Designing an antibody Fv against the phosphocarrier protein HPr

The binder covered a largely helical surface of bacterial phosphocarrier protein HPr, where exposed charges lay beside hydrophobic patches.

Target: MYEKTTKIINPTGLHARPASDFVKAAGKYKSEITVSNLESGVSCSAKSIIMILTLGLANGNRVKISAEGEDERKAVEGLVALIDSGIGE

Starting design: VH: EVQLVQSGAEVKKPGASVKVSCKASGYTSISMEIHWVRQAPGQGLEWIGGILLFAGLAFYRRKFQGRVTMTADTSTSTVYMELSSLRSEDTAVYYCAREDVYEIFRLEYWGQGTLVTVSS VL: DVQVTQSPSSLSASVGDRVTITCRSSQSLEPIPFFNEVSWYLHKPGKAPQLLIYENSNRASGVPDRFSGSGSGTDFTLTISSLQPEDFATYYCQQSYLSIETFGQGTKVEIK

Co-folded model of the target and the binder:
């Protein structure tokens, strides 16, 4: 298992467009990937668009990306880099 | 098998609006996205935007922001694209195409196209 | 804002010829390599576009093996190893960048 924490920088949070891109990216990895909203304590699969949309990741929220599988480091590093890029602006 | 069936051709005057429908039939999924792409005469393909059908969540190319609205009727698996303040350069064939959130970069299923003609 | 440029914009060829079309993105998407992929479409007048290649090199279902794709970074190539009569069409590359879908301007392949 590998995990890292980062922060949501999107002004309106991880809303529809950035959330869709995030889930698309997560789906490219073979590992099981969990996203945790560290402000609410709620977690979900990174590969479920409905669950990600309901997670309520707002601007400034700390988010933990956890992965278990053959590409777990690649998955976490890639998804954290995607979040840090400001997904969809 | 998935099919996308669009509404028929439209003729509009400048300044009017047009609303084109796209009905998905066959296998559908909660993660389905419908994208809209147009081709004006003598031009290439141009992406307009898309919508995550069952969530009703739309996203638009910046060029069309403020003139385009995409909505969905989840009970009929139908997406609507409305383009307002029409100009002659909006004359084009408008296509809907399906992408799945889990099968990205893959517009495999396309509608038959809807000709929209904007003339004075 | 990613721009995608195809080369050439048109070409004339005969049945049996090897045809190569290139697609160049204005921006490399490293370190986000999975958004650094292109798809290729075939388009004939009066018909909907047809997916040929996705994720740089994967043929879509039912696409003949004379179609192949390659490339990475900013440079991508579609190759038709032996052109057939049904292959005379306009070809488009498409790249996604952070929810923005961008098509190249197209390459028209005409009969010589």
């Amino acid at each position: 298992m590998y995990e890292k924490t980062t922060k949501i920088i999107n002004p309106t949070g991880l809303h529809a467009r950035p959330a869709s891109d995030f889930v698309k990216a997560a789906g490219k990895y073979k590992s099981e990937i969990t996203v945790s909203n560290l402000e609410s304590g709620v977690s979900c699969s990174a590969k479920s668009i409905i669950m990600i949309l309901t997670l309520g990741l707002a601007n400034g929220n700390r988010v933990k990306i956890s992965a278990e599988g053959e590409d777990e480091r690649k998955a976490v590093e890639g998804l954290v880099a995607l979040i840090d890029s400001g997904i969809g602006e | 098998e998935v099919q996308l069936v669009q509404s028929g051709a439209e003729v509009k005057k400048p300044g009017a609006s047009v609303k084109v429908s796209c009905k998905a039939s066959g296998y559908t999924s909660i993660s389905m996205e419908i994208h809209w792409v147009r081709q004006a005469p003598g031009q290439g393909l141009e992406w307009i935007g898309g919508i995550l059908l069952f969530a009703g969540l739309a996203f638009y190319r910046r060029k069309f922001q403020g003139r385009v609205t995409m909505t969905a009727d989840t009970s009929t698996s139908t997406v609507y694209m409305e383009l307002s303040s029409l100009r002659s350069e909006d004359t084009a064939v408008y296509y809907c195409a399906r992408e799945d959130v889990y099968e990205i970069f893959r517009l495999e299923y396309w509608g038959q196209g809807t000709l929209v003609t904007v003339s004075s | 804002d990613v721009q995608v440029t195809q080369s050439p914009s048109s070409l004339s060829a005969s049945v049996g010829d090897r045809v190569t079309i290139t697609c160049r993105s204005s921006q490399s998407l490293e370190p986000i390599p999975f958004f650094n992929e292109v798809s290729w479409y075939l388009h004939k007048p009066g018909k909907a576009p047809q997916l040929l290649i996705y994720e740089n090199s994967n043929r879509a279902s039912g696409v003949p093996d004379r179609f192949s794709g390659s490339g990475s970074g900013t440079d991508f190539t579609l190759t038709i190893s032996s052109l057939q009569p049904e292959d005379f069409a306009t070809y488009y590359c498409q790249q996604s960048y952070l929810s923005i879908e961008t098509f190249g301007q197209g390459t028209k392949v005409e009969i010589k």

Numbering is sequential along each chain; binder residues carry HC (heavy chain) or LC (light chain), and unprefixed residues belong to HPr. One target helix presented R17, D21, K24 and K28, flanked by I49, I50 and L53 on one side and L82 on the other.

All structures and binding outcomes were computed, not measured. Each step modified the working design, the best so far, and mutations were carried forward only where stated.

Step 1. HC I30D and HC I104G replaced isoleucines that lay against I50 and against K24 and K28, respectively. The variant was predicted to bind more tightly and became the working design. HC D30 still touched I50, HC G104 only grazed K24, and HC Y102 moved its hydrogen bond from the backbone of K47 to that of I49. Glycine may have let CDR-H3 resettle, but neither mutation was tested alone.

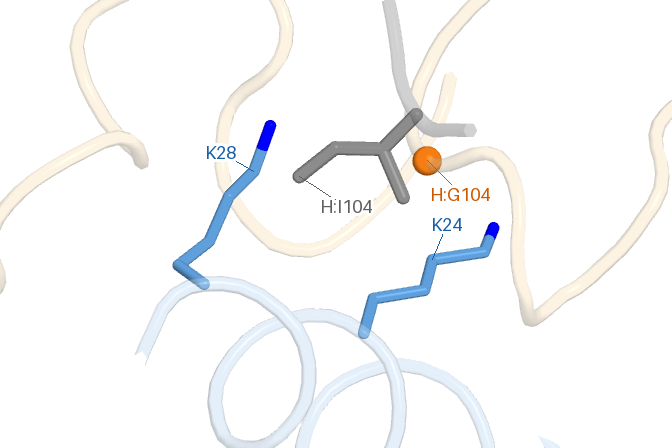
HC I104G near K24 and K28, with the old side chain gray, the new residue orange and target residues blue. Dashes in these pictures mark polar contacts in a single prediction; some don't hold up in repeat predictions, and the text doesn't count them.

Step 2. LC F34W enlarged a CDR-L1 ring resting on K28. With this mutation, binding was expected to weaken. Tryptophan kept K28, reached A25 and hydrogen-bonded to Y29, so the contacts did not explain the loss.

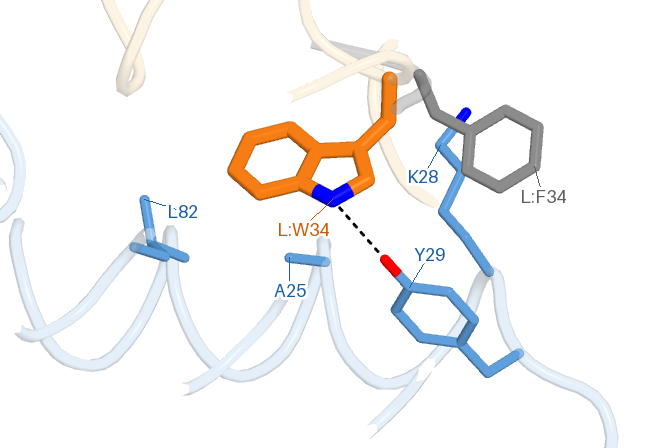
LC F34W near A25, K28, Y29 and L82.

Step 3. HC F105Y added a hydroxyl to a CDR-H3 ring touching K24 and K28. Predicted binding rose, and the mutation was kept. Tyrosine stayed against K24 and hydrogen-bonded to D21, whose carboxylate probably made a good partner for the hydroxyl.

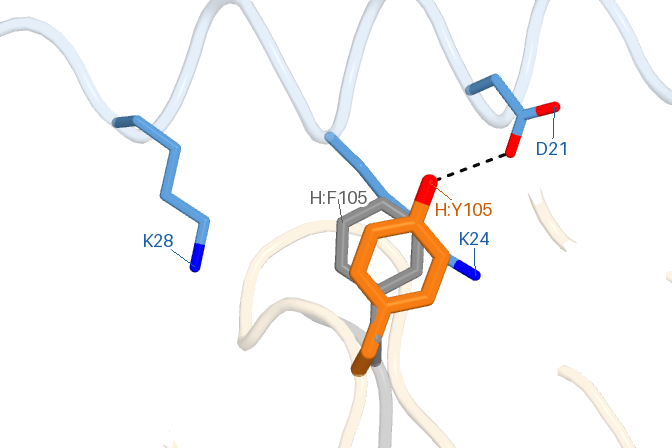
HC F105Y near D21, K24 and K28.

Step 4. HC Y102G removed a ring contacting V23, S48 and I49, while HC Y105F removed the hydroxyl bonded to D21. The modelled complex was less tight than that of the working design. Glycine made only glancing contacts and phenylalanine no steady ones, suggesting that both tyrosines had helped seat CDR-H3.

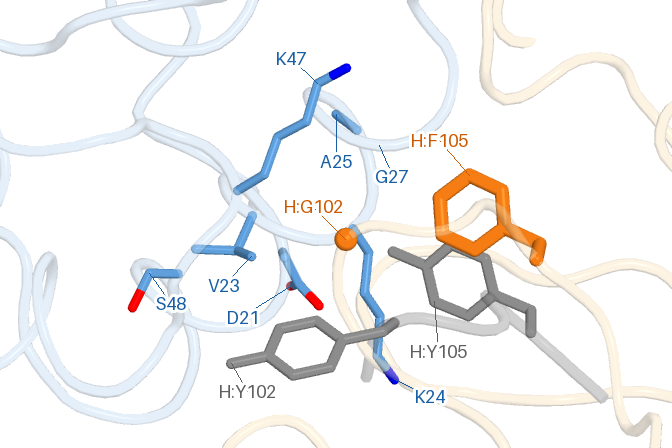
HC Y102G and HC Y105F near D21, V23, K24 and S48.

Step 5. HC Y102L replaced the tyrosine lying against V23, S48 and I49. The interaction was predicted to weaken. Leucine touched only K47, apparently lacking the reach and hydroxyl needed to engage the I49 backbone.

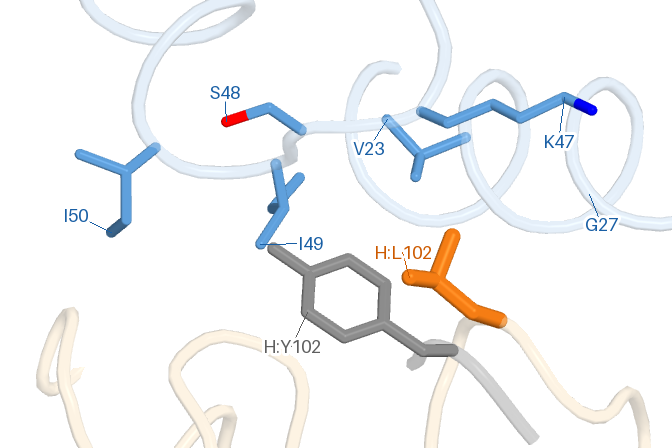
HC Y102L near V23, K47, S48 and I49.

Step 6. HC E33H replaced a CDR-H1 glutamate bonded to S20 and K24, and HC G104Q replaced the glycine grazing K24. Computed binding fell sharply. The complex could not be modelled reliably, so loss of the K24 salt bridge remained only a possible cause.

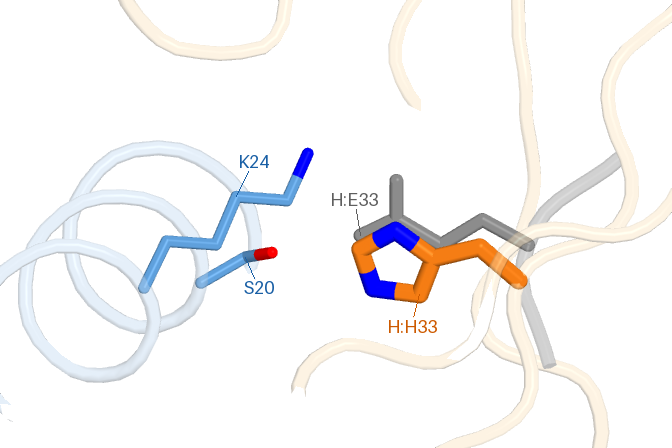
HC E33H near S20 and K24.

Step 7. HC G104Y placed a ring where glycine had skimmed K24. The variant was predicted to bind far less tightly. Tyrosine engaged K28, but HC Y102 lost its packing against S48 and I49, and HC D30 left I50. The added bulk probably displaced the loop.

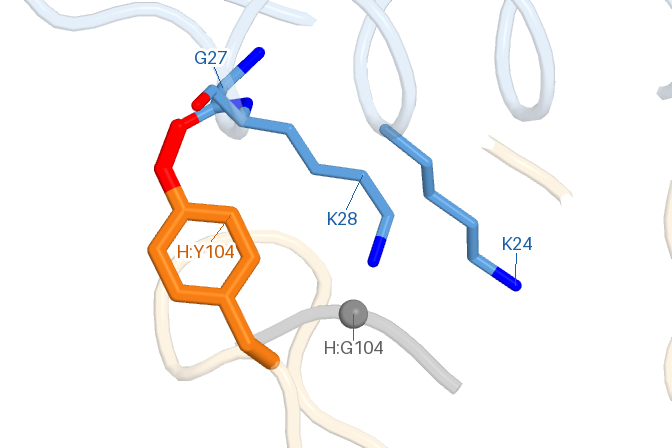
HC G104Y near K24, G27 and K28.

Step 8. HC G104E replaced the glycine beside K24, and LC E37Y replaced a CDR-L1 glutamate paired with K28. Together they were expected to weaken binding. HC E104 merely brushed both lysines, while LC Y37 leaned on K28, probably a poor substitute for a salt bridge.

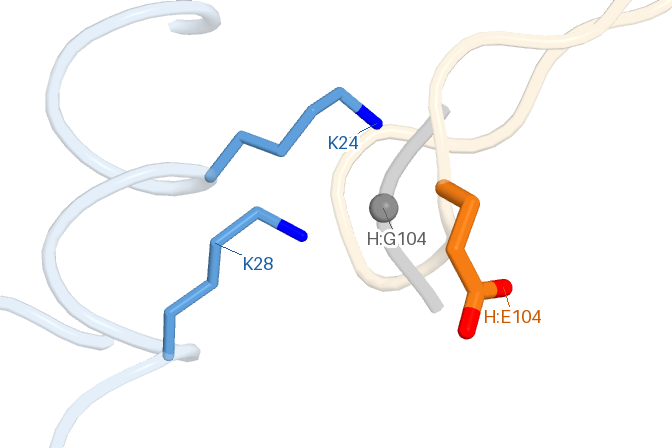
HC G104E near K24 and K28.

Step 9. HC L52W enlarged a CDR-H2 residue touching I49. With it in place, predicted binding fell. Tryptophan reached I49 and L53, but HC L57 lost L53, suggesting that the ring crowded out its neighbour.

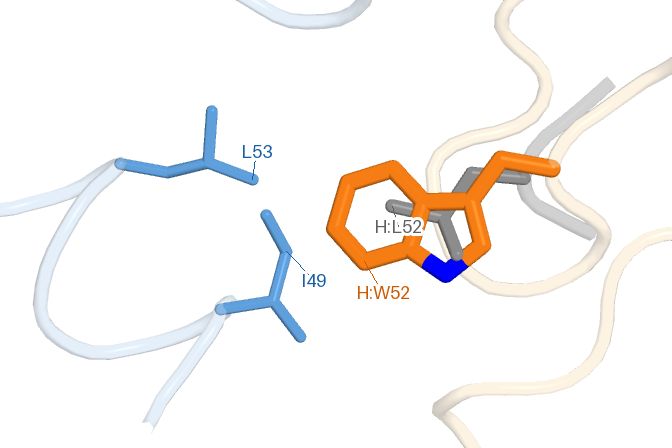
HC L52W near I49 and L53.

Step 10. LC F34G removed a ring then contacting K28 and Y29. The modelled complex was tighter, and the variant became the working design. Glycine made no lasting contact, but LC I32 shifted onto A25 and LC F35 onto K28, both leaving L82. Given the tryptophan result, less bulk here may have let CDR-L1 settle better.

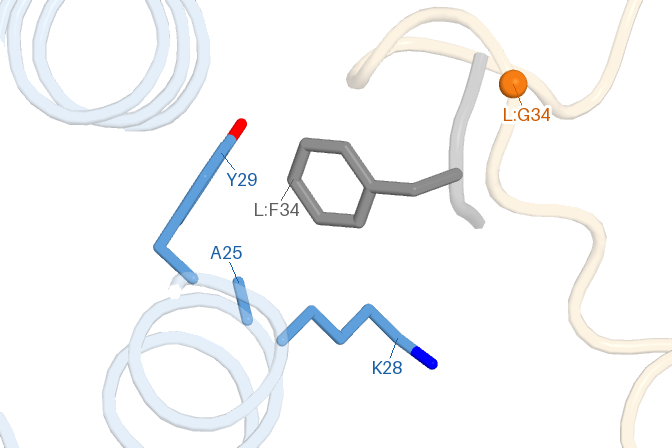
LC F34G near A25, K28 and Y29.

Step 11. LC I100V and LC E101D shortened CDR-L3 residues that had no steady hold on HPr. Binding was predicted to strengthen, and both were retained. Valine grazed R17, and aspartate formed a salt bridge with it. That charge pair was the likelier cause, although the mutations were not separated.

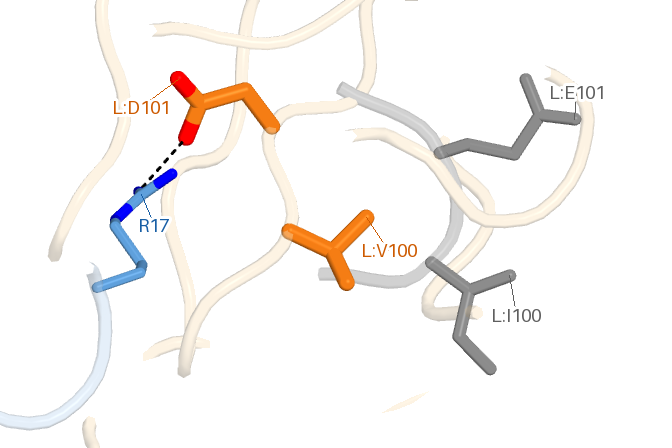
LC I100V and LC E101D near R17, with the old binder laid onto the new pose.

Step 12. HC G104W put an indole at the position skimming K24. Computed binding dropped steeply. Tryptophan hardly met G27 and K28, HC Y105 lost D21 and K24, and positively charged HC R106 approached K24. Bulk again appeared to distort CDR-H3.

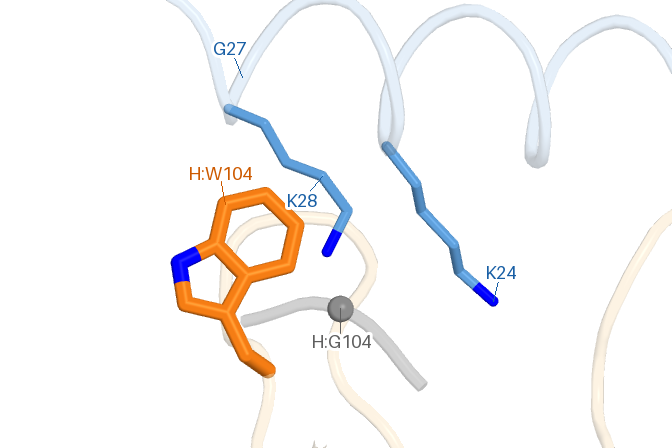
HC G104W near K24, G27 and K28.

Step 13. HC E99D shortened a CDR-H3 acid paired with K24, and LC S96L replaced a CDR-L3 serine without stable contacts. The variant was predicted to bind much less tightly. The salt bridge survived and the LC L96 backbone bonded to R17, but HC Y105 lost its bond to D21. Either mutation could have shifted the loops.

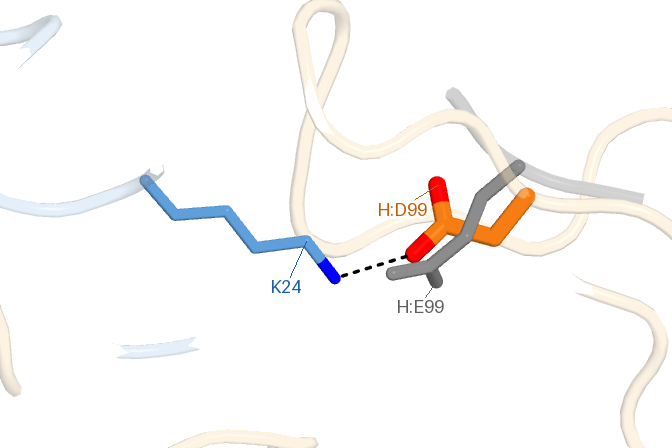
HC E99D near K24.

Step 14. LC E55R reversed a CDR-L2 charge paired with K28, and LC V100W enlarged the valine grazing R17. Binding was expected to weaken greatly. Neither new residue held the target, HC Y105 disengaged, and HC R106 neared K24. Arginine probably suited the lysine poorly, though tryptophan may also have contributed.

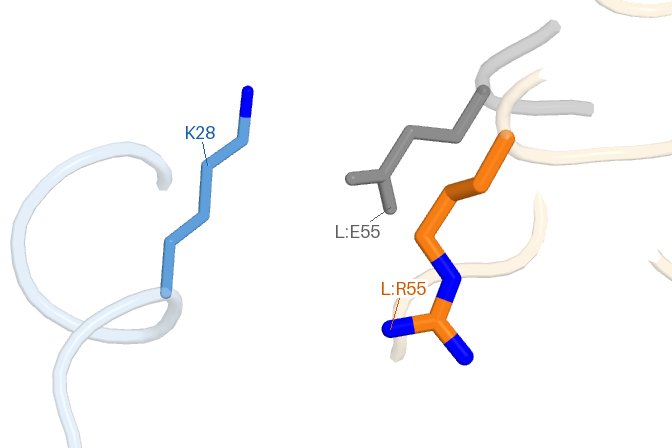
LC E55R near K28.

Step 15. HC V101S replaced a CDR-H3 valine against V23 and K24, and HC G104E replaced the glycine near K24. Predicted binding fell sharply. Serine touched K24 and bonded to S20 but lost V23, while glutamate found no steady partner. HC Y105 again disengaged as HC R106 approached K24, suggesting a rearranged loop.

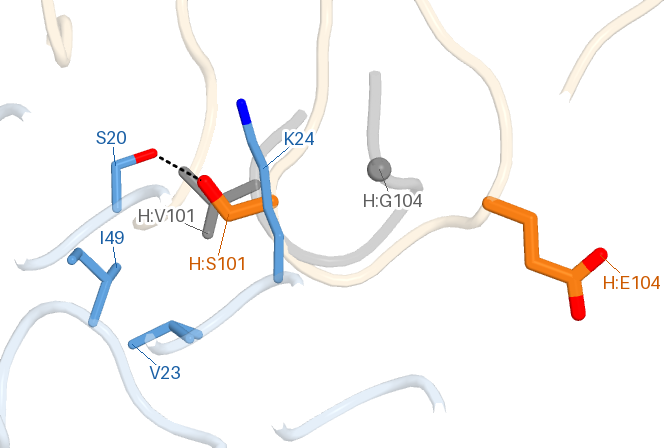
HC V101S and HC G104E near S20, V23, K24 and I49.

Step 16. HC Y102G removed the ring on V23, S48 and I49, and LC I32L altered a CDR-L1 contact with A25 and Y29. The modelled complex was far weaker. Glycine only brushed G27, and leucine moved to A81. Losing the tyrosine probably mattered, as in step 5, but its share was unresolved.

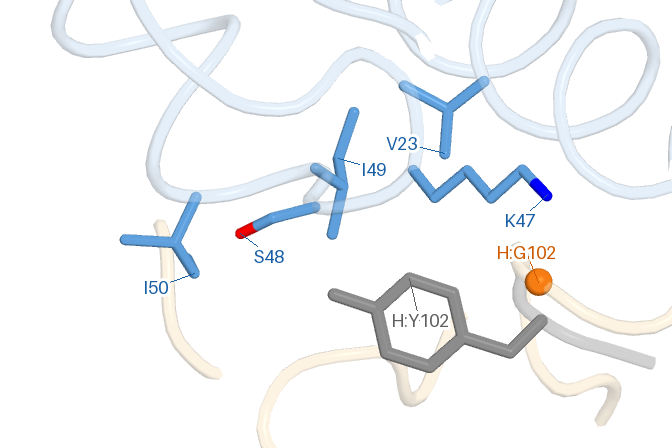
HC Y102G near V23, S48 and I49.

Step 17. LC L98F changed a CDR-L3 leucine lying against L82, I87 and G88. Binding was expected to remain about the same, and leucine stayed. Phenylalanine touched the same residues, suggesting that this patch accepted either hydrophobic shape.

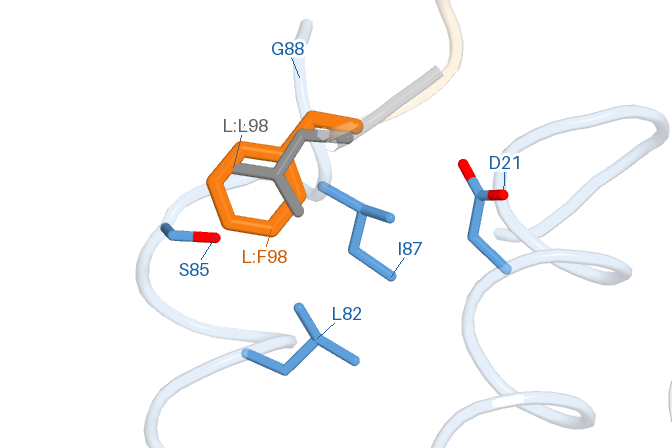
LC L98F near L82, I87 and G88.

Step 18. HC F59S removed a CDR-H2 ring on R17, and LC S99D replaced a CDR-L3 serine hydrogen-bonded to D21 and I87. Computed binding fell. HC S59 still touched R17 and bonded to its backbone. LC D99 kept the backbone bond to D21 but lost I87 and sat near E89, where like charges may have repelled.

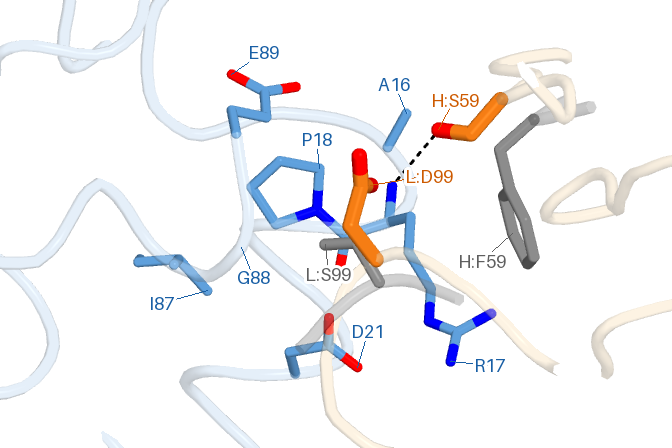
HC F59S and LC S99D near R17, D21, I87 and E89.

The best design emerged from step 11 and carried HC I30D, HC I104G, HC F105Y, LC F34G, LC I100V and LC E101D. Its interface was confidently modelled, and its predicted binding far exceeded that of the starting design.

Final design: VH: EVQLVQSGAEVKKPGASVKVSCKASGYTSDSMEIHWVRQAPGQGLEWIGGILLFAGLAFYRRKFQGRVTMTADTSTSTVYMELSSLRSEDTAVYYCAREDVYEGYRLEYWGQGTLVTVSS VL: DVQVTQSPSSLSASVGDRVTITCRSSQSLEPIPGFNEVSWYLHKPGKAPQLLIYENSNRASGVPDRFSGSGSGTDFTLTISSLQPEDFATYYCQQSYLSVDTFGQGTKVEIK

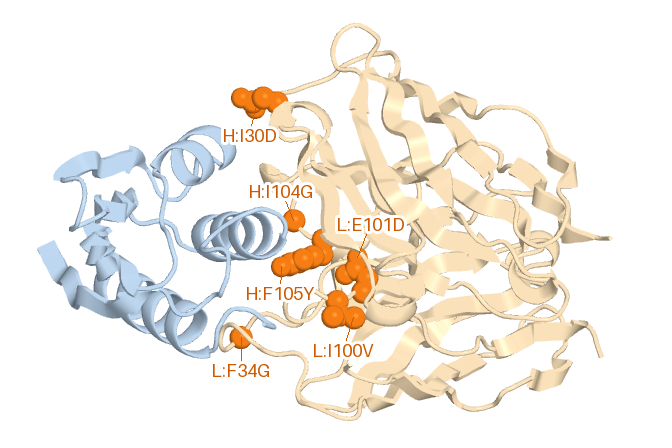
The final complex, with HPr pale blue, the binder pale orange and side chains differing from the start as orange spheres.

Overall, the predictions favored acids facing the target's basic residues: HC E33 and HC E99 at K24, LC E37 and LC E55 at K28, and LC D101 at R17. They also favored tyrosines that both packed and hydrogen-bonded, with HC Y102 reaching the I49 backbone and HC Y105 reaching D21. Moderately sized hydrophobic residues at HC 52, HC 57 and HC 101 covered I49, L53 and V23, while LC 98 accepted leucine or phenylalanine. Glycine was preferred at HC 104 and LC 34, apparently because it let neighbours fit. The predictions argued against large rings at those two positions or at HC 52, even where they added contacts. Less certainly, since the evidence came from paired mutations, they disfavored removing the lysines' acidic partners or placing an acid near E89.